The target was ribosomal RNA small subunit methyltransferase E from Bacillales, with the sequence: MQRYFVKPEQMTENDVVITGEDVKHISKVVRLEPGSHIECLNNQGRRTHCRIRSVDKESVAADILEDIESSPELPVYAAVAQALIKGDNLDLVVQKGTELGARSFLLFAAGRSVVKWDSSKVEKKLQRLRKIAKEAAEQSGRQYIPDISYYASTRDMMEEASTYEASLYLDEETAKSGEHHAAADIFSSRPASILALIGPEGGISRDEAQALDQSGCRPVSLGPRILRSESASLYFLSALSYHYEILR

The starting binder was a 122-residue nanobody (VHH), with the sequence: AVQLQASGGGFVQPGGSLRLSCAASGFNRDINIVGWFRQAPGKEREFVSAIVLNKDTTYYADSVKGRFTISRDNSKNTVYLQMNSLRAEDTATYYCAARPPGHHFRGEYNYWGQGTQVTVSS

Structure prediction before any mutation:
């Protein structure tokens, strides 16, 4: 069954109107017709089973048959603060991170990021990534599309981290020290929200690490091996899911 | 479902006070920021104040700092905006809004309440 996210104002108690690029997906790609069944989500936790009433050039109208009550969401608000990395790897982080349950991606230009975004192009890059997240959320049956934001520096992003109950950053020196239990201890405290900061290929600078430490962000490792930046993001989400959803 | 209801608006003379309330229901566990915004006729909606519920950290727009105080009542799931020393330029429709964690106190909020009118006139 196809799933479509709509804005909250497009969904009433009894019906939904779908607009924008999804109209062509319905009419021309999947070729659904009046009477076809779809799921519609308002990105505020409501998930509905719908029947298409009409398909027009600019809109699709559907009737809500019932609310779907099951939730596939992690029991923790998990955010990935991802330093800018090469575009296809960043796409992978957003796409697969969405499938793994991330609720937010905080993209930032770290001091050692090789990749730099021209400030005039930031919004276009964000819109492209938001489309990737929306499609991944629909495909994986999420109730929310992860939020995606951009920060011009690690310091700017750190103010974001202060609103999370728990914050951690992946630290190569912690991995070398042999300390591998800090992340599990943080998970066991069961915070309502958790942010993991993942540095670029060149790592987090000493000045950045000192600022993160002073803000209360804890250095951790995800084991004894060095992970690529994009792998670390996905590993964090996988370990989080294992801890909360699988491990008894 | 998340629902927000702003109340407490009214008419007041310059220098007067009002207290706005934002009653929240249906919050999921990860909604932890409530903000106040206002919109005067013909102007864009602007940020007024925000509170991070789990830490009680507060933020204010420069134009209201020292005059307005945001607070919360945990037992009632209610956020308040105490507005003192009101001026004609504070006249606007006031909205409360809520979001999950994030520093974008001036930016996008996920859930919005109905507005309440505040009018400051001599």
């Amino acid at each position: 069954m196809q799933r479509y996210f709509v804005k909250p104002e497009q969904m009433t108690e009894n019906d939904v109107v779908i607009t924008g690029e999804d109209v062509k997906h319905i009419s021309k790609v999947v070729r659904l017709e009046p009477g076809s069944h779809i799921e519609c989500l308002n990105n505020q936790g409501r998930r509905t089973h719908c029947r298409i009433r009409s398909v027009d050039k600019e809109s699709v109208a559907a009737d809500i048959l019932e609310d779907i009550e099951s939730s596939p969401e992690l029991p923790v608000y998990a955010a990935v603060a991802q330093a800018l990395i090469k575009g296809d790897n960043l796409d992978l982080v957003v796409q697969k991170g969405t499938e793994l349950g991330a609720r937010s991606f905080l993209l930032f230009a770290a001091g050692r990021s090789v990749v730099k975004w021209d400030s005039s192009k930031v919004e276009k890059k964000l819109q492209r990534l938001r489309k990737i997240a929306k499609e991944a959320a629909e495909q994986s049956g999420r109730q929310y599309i992860p939020d995606i934001s951009y920060y011009a520096s690690t310091r700017d992003m750190m103010e974001e981290a202060s609103t999370y109950e728990a914050s951690l950053y992946l630290d190569e020196e912690t991995a070398k020290s042999g300390e591998h239990h800090a992340a599990a201890d943080i998970f066991s405290s069961r915070p309502a929200s958790i942010l993991a900061l993942i540095g670029p290929e060149g790592g987090i600078s000493r000045d950045e690490a000192q600022a993160l430490d002073q803000s209360g962000c804890r250095p951790v490792s995800l084991g004894p091996r060095i992970l690529r930046s994009e792998s670390a993001s996905l590993y964090f989400l996988s370990a989080l899911s294992y801890h909360y959803e699988i491990l008894r | 479902a998340v629902q927000l209801q702003a109340s407490g608006g009214g008419f007041v003379q310059p220098g007067g006070s009002l207290r706005l309330s934002c009653a929240a229901s249906g919050f999921n566990r990860d909604i932890n920021i409530v903000g106040w915004f206002r919109q005067a006729p013909g102007k864009e909606r602007e940020f007024v104040s925000a509170i991070v519920l789990n830490k009680d950290t507060t933020y204010y727009a420069d134009s209201v700092k020292g005059r307005f105080t945001i607070s919360r009542d945990n037992s009632k799931n209610t956020v308040y905006l105490q507005m003192n020393s009101l001026r004609a330029e504070d006249t606007a429709t006031y909205y409360c809004a809520a979001r999950p964690p994030g520093h974008h106190f001036r930016g996008e909020y996920n859930y919005w309440g109905q507005g309440t009118q505040v009018t400051v006139s001599s």

The site combined a helical stretch of the target, carrying E159, E160, S162 and T163, with strand residues such as Y77, D147 and Y151 and loop residues such as P75, R103 and Y164. In the starting design, all three complementarity-determining regions (CDRs) of the binder converged on target T163. Residues are numbered sequentially along each chain, without an antibody numbering scheme. All structures were predicted and all outcomes came from scoring the modelled interface, with nothing measured at the bench.

The first variant carried G102L in CDR3, and the modelled interface deteriorated sharply. Binder G102 had formed a hydrogen bond through its backbone to target T163, whereas with leucine the binder could not be placed reliably. Glycine takes up little room and permits unusual backbone angles, and either property may have been needed here.

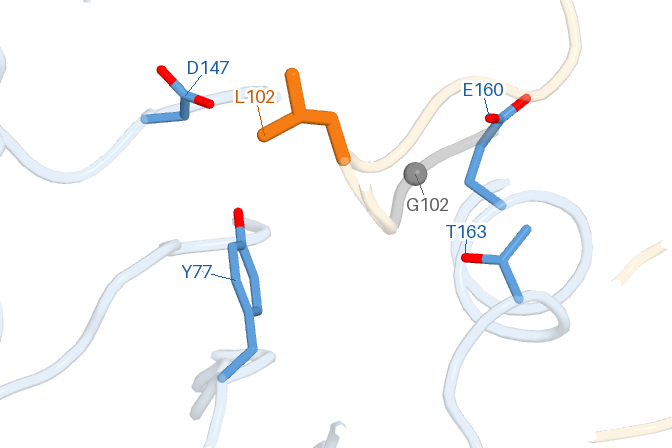
Close-up of G102L with target Y77, D147, E160 and T163, showing the old side chain in gray, the new one in orange and target residues in blue. In every panel, a dashed line is a polar contact in that particular model; some don't hold up in repeat predictions, and the text doesn't count them.

The double mutation P101F/G102S, also in CDR3, was far inferior to the start by the score. Binder P101 had rested against target Y77, T163 and Y164, next to the hydrogen bond made by G102. The variant gave no dependable binding geometry. Replacing a proline-glycine pair could have reshaped the loop, although the effects of the two mutations could not be separated.

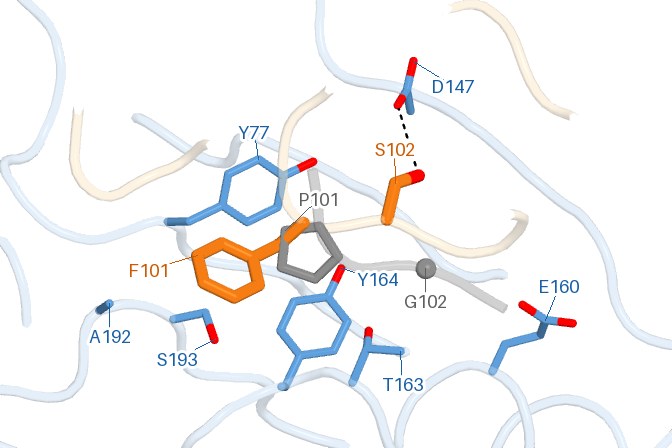
Close-up of P101F/G102S with target residues including Y77, T163 and Y164.

H103R, one position further along CDR3, left the score essentially unchanged. The arginine preserved the hydrogen bond from the binder backbone to target E160, and it also lay against target D147 and formed a salt bridge with it. Elsewhere, binder Y111 gained a hydrogen bond to the backbone of target Q44. The cost of desolvating and ordering a long, charged side chain may have offset these additions, and the starting design was retained.

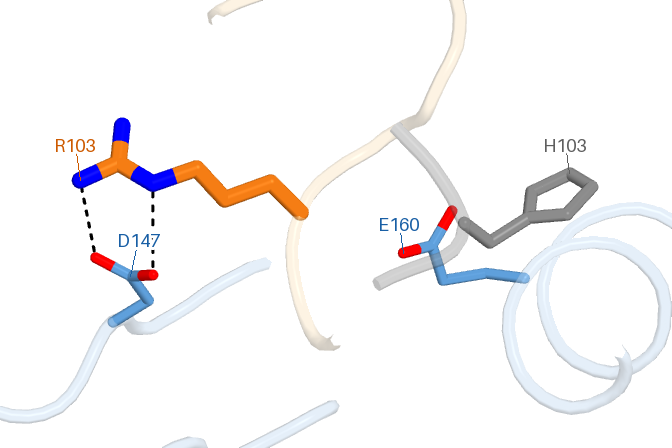
Close-up of H103R with target D147 and E160, the old binder superimposed on the new pose.

With G102M, the modelled interface deteriorated severely. In place of the glycine's backbone hydrogen bond to target T163, there was no trustworthy arrangement to inspect. Methionine is unbranched and more adaptable than leucine, so the similar outcome suggested that side-chain flexibility could not compensate for added bulk or reduced backbone freedom.

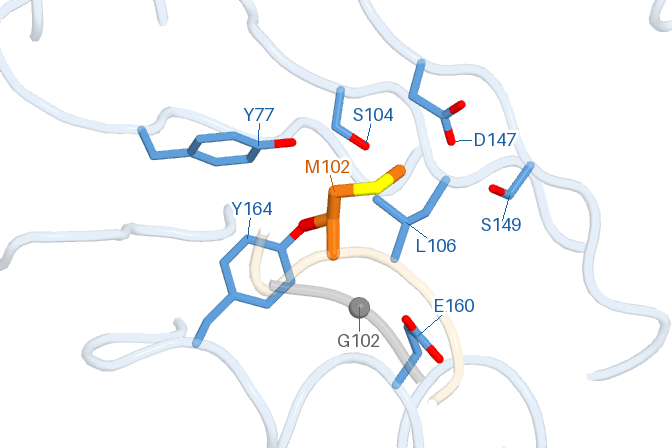
Close-up of G102M with target residues including Y77, D147, E160 and Y164.

The next variant, P100K/Y111Q, scored far below the start. Both positions lie in CDR3, where P100 had contacted target Y77 and Y111 had contacted target Q44. Exchanging two rings for flexible polar side chains may have removed useful packing or loosened the loop, but the predicted complex was too uncertain to show this, and neither mutation was tested alone.

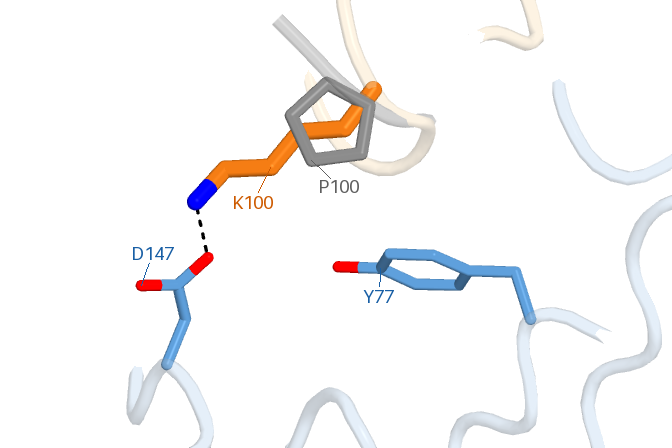
Close-up of P100K with target Y77 and D147.

H103G improved the modelled interface greatly. The backbone at this position, formerly hydrogen-bonded to target E160, now bonded to target D147, and binder N54 in CDR2 gained a hydrogen bond to target E165. Since arginine had reached D147 with its side chain to no benefit, the advantage probably came from letting the main chain itself settle against the target strand. This variant became the best design so far.

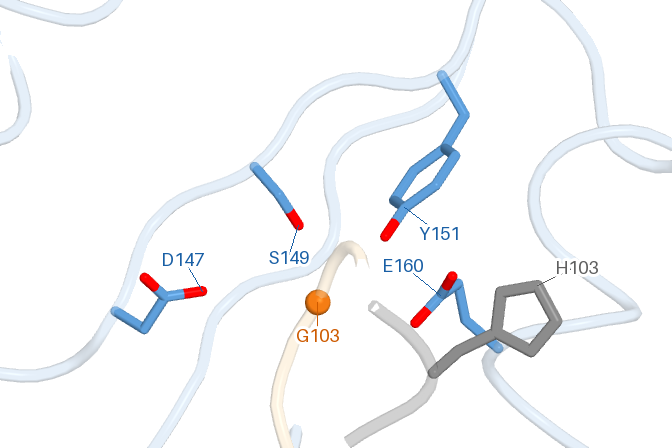
Close-up of H103G with target D147, S149, Y151 and E160, the old binder superimposed on the new pose.

Adding I33L in CDR1 to the H103G design made no appreciable difference to the score. Leucine lay against target T163 as isoleucine had, while binder K55 lost its contact with target E165. The two aliphatic isomers appeared interchangeable in this setting, and isoleucine was kept.

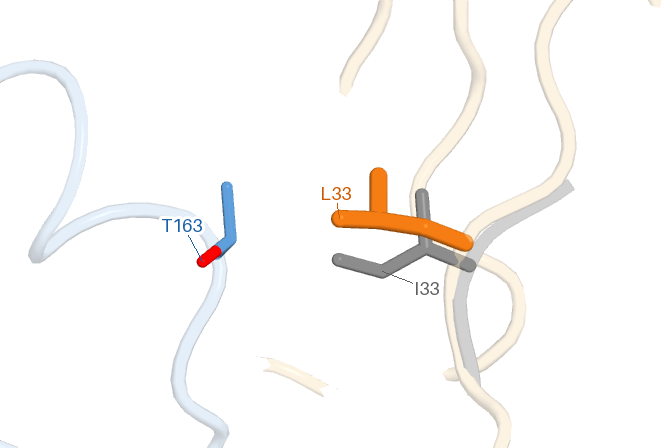
Close-up of I33L with target T163.

The CDR2 mutation V52N was markedly inferior by the score to the best design so far. Valine had fitted against target T163, whereas asparagine only grazed S162 and T163. Although binder P101 gained contact with T163, the hydrogen bonds from binder N54 to target E165 and from binder G103 to target D147 disappeared, as did the contact of binder F105 with target E159. A plausible reading is that a nonpolar contact had been traded for an amide with no partner.

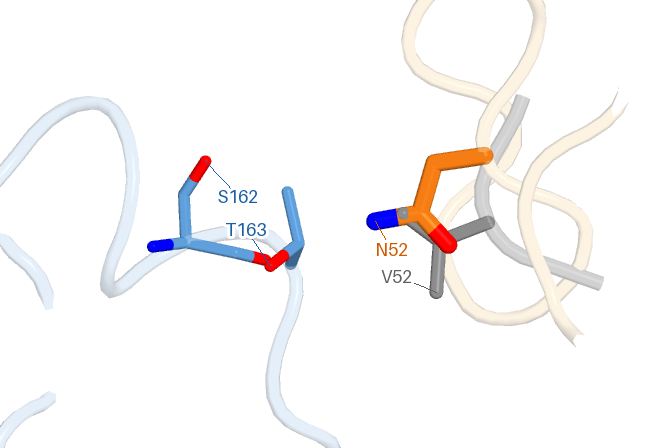
Close-up of V52N with target S162 and T163.

R29F, in CDR1, caused a large deterioration of the modelled interface. Arginine had donated a hydrogen bond to the backbone of target P75; phenylalanine, whose side chain cannot do so, leaned on P75 and V76 instead. Binder D30 lost its packing against target Y77, binder G103 lost its bond to target D147, and binder N54 touched target E165 without bonding to it. The new hydrophobic contact apparently could not replace a polar anchor that helped to position the binder.

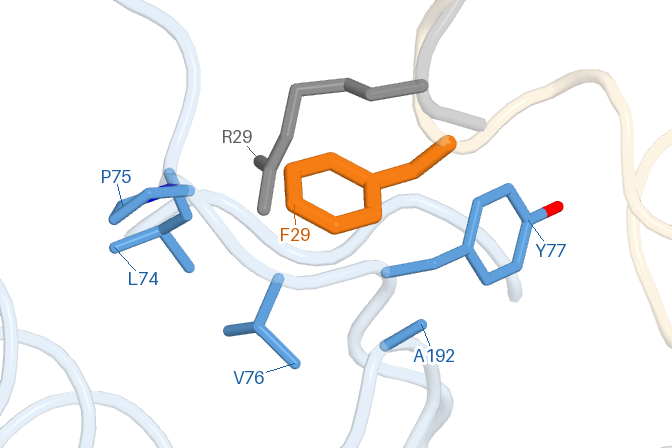
Close-up of R29F with target L74, P75, V76, Y77 and A192.

The combination V52N/G107I, spanning CDR2 and CDR3, was superior by the score to the H103G design. This time N52 formed a hydrogen bond to the backbone of target T163 in place of the valine's packing, and binder R99 gained a salt bridge with target E160. Binder N54 and G102 lost their hydrogen bonds to target E165 and Y164, respectively, and binder P100 lost contact with target Y77. Position 107 made no persistent contact with the target as either glycine or isoleucine. Because V52N alone had fared so poorly on the same background, I107 presumably acted indirectly, perhaps by restricting the conformation of CDR3. G107I was not tested alone, so whether N52 added anything remained open. The best design so far now carried V52N/H103G/G107I.

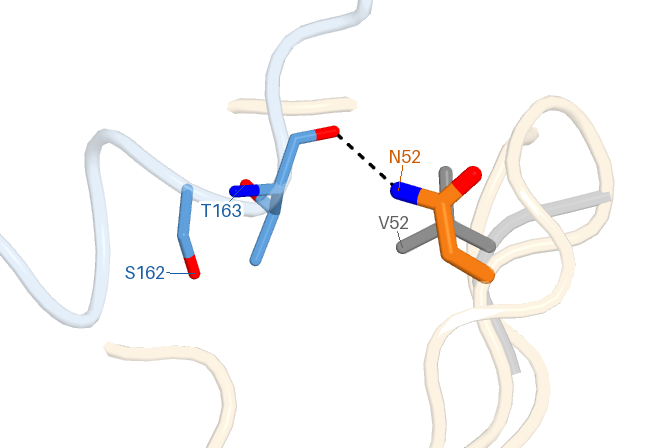
Close-up of V52N with target S162 and T163.

When R99N was introduced into CDR3 of this design, the modelled interface deteriorated steeply. Arginine had supplied the salt bridge to target E160, and without it the prediction no longer settled on a credible complex. Asparagine is both shorter and neutral, which suggested that reach, positive charge or both mattered opposite the acidic helix.

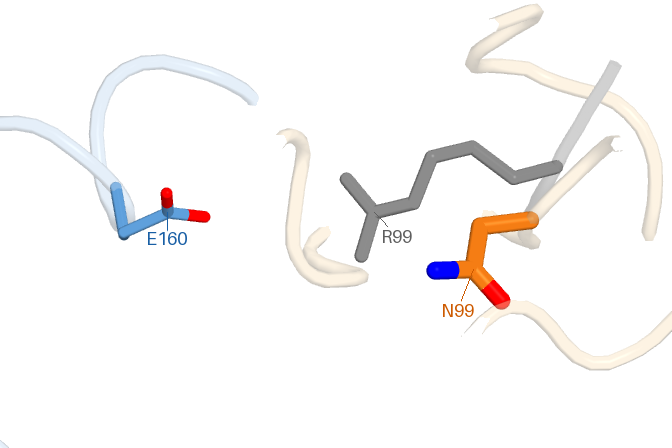
Close-up of R99N with target E160.

H104R, in the same loop, proved far inferior by the score. Histidine had sat against the ring of target Y151, whereas arginine came close to the like charge of target R130. Binder R99 lost its salt bridge and G103 its bond to target D147, and contacts gained by binder P100, P101 and G102 with target Y77 or T163 did not compensate. Charge repulsion and the loss of ring packing probably shifted the loop.

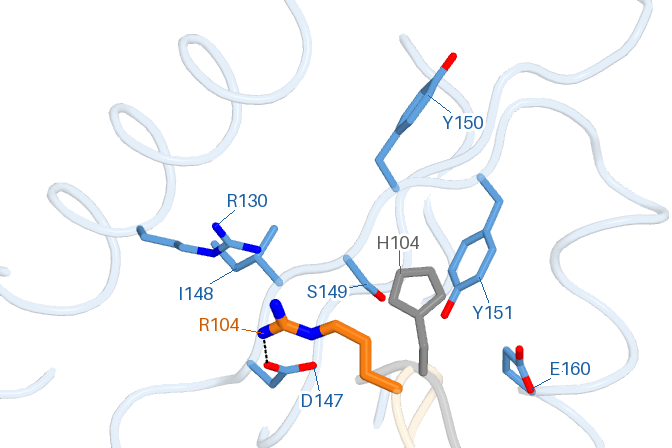
Close-up of H104R with target residues including R130, D147, Y151 and E160.

The score held roughly steady with N110D, near the end of CDR3. Neither side chain engaged the target consistently in this background, although binder K55 lost its contact with target E165. The position seemed peripheral enough to tolerate a negative charge, and the mutation was not carried forward.

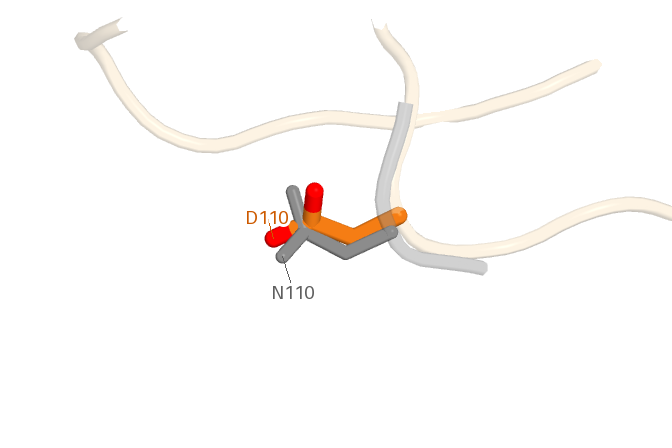
Close-up of N110D, with no target residue near enough to be drawn.

I33L was then made on the V52N/H103G/G107I background, where it improved the modelled interface and was retained. Leucine again took over the isoleucine's contact with target T163, but now binder Y59 in CDR2 gained a hydrogen bond to the backbone of target S162. Binder positions 33 and 52 both met T163, so the altered surroundings may have suited leucine's shape, although its own contacts did not explain why a previously neutral exchange now helped.

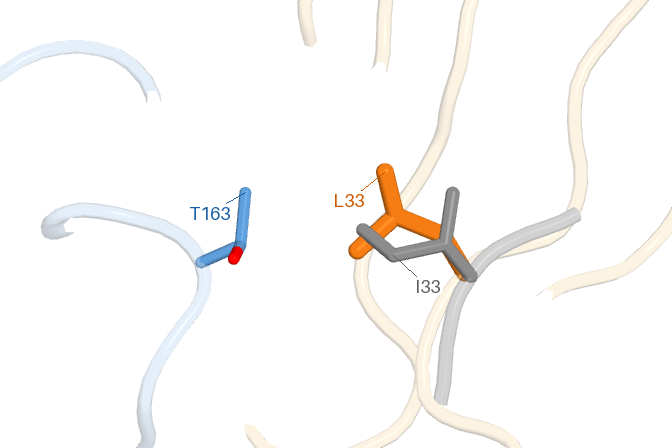
Close-up of I33L with target T163.

The best design overall carried I33L/V52N/H103G/G107I. It was far superior to the start by the score, its interface was predicted with confidence, and its sequence was: AVQLQASGGGFVQPGGSLRLSCAASGFNRDINLVGWFRQAPGKEREFVSAINLNKDTTYYADSVKGRFTISRDNSKNTVYLQMNSLRAEDTATYYCAARPPGGHFRIEYNYWGQGTQVTVSS

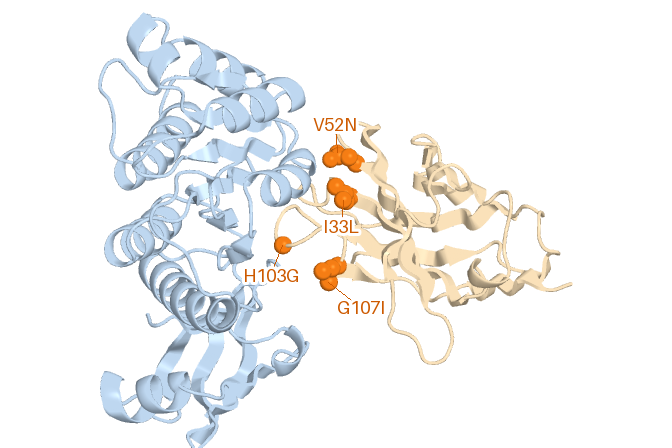
The whole final complex, with the target in pale blue, the binder in pale orange and the side chains that differ from the start as orange spheres.

Taken together, the predictions favored a binder that surrounded target T163 and laid CDR3 between the acidic helix and the neighboring strands. Within CDR3, they favored glycine at 102 and 103, with the G103 backbone bonding to target D147 and Y151, a long cationic side chain at 99 opposite target E160, and histidine at 104 against target Y151. In the final model, binder P101 also rested on target Y77 and Y164, F105 covered the helix, and R106 paired with target E159, although none of these three was varied alone.

Outside CDR3, the preferred design had a hydrogen-bond donor, arginine, at 29 beside target P75, an aspartate at 30 opposite target R103, and leucine at 33 against target T163. The polar side chains of binder N32, N52, K55 and Y59 bonded to the target backbone from S162 to Y164, with N52 scoring well only in the company of I107. The predictions disfavored bulk at binder position 102, a short neutral residue at 99, arginine at 104 and phenylalanine at 29, as well as both double mutations that removed a CDR3 proline.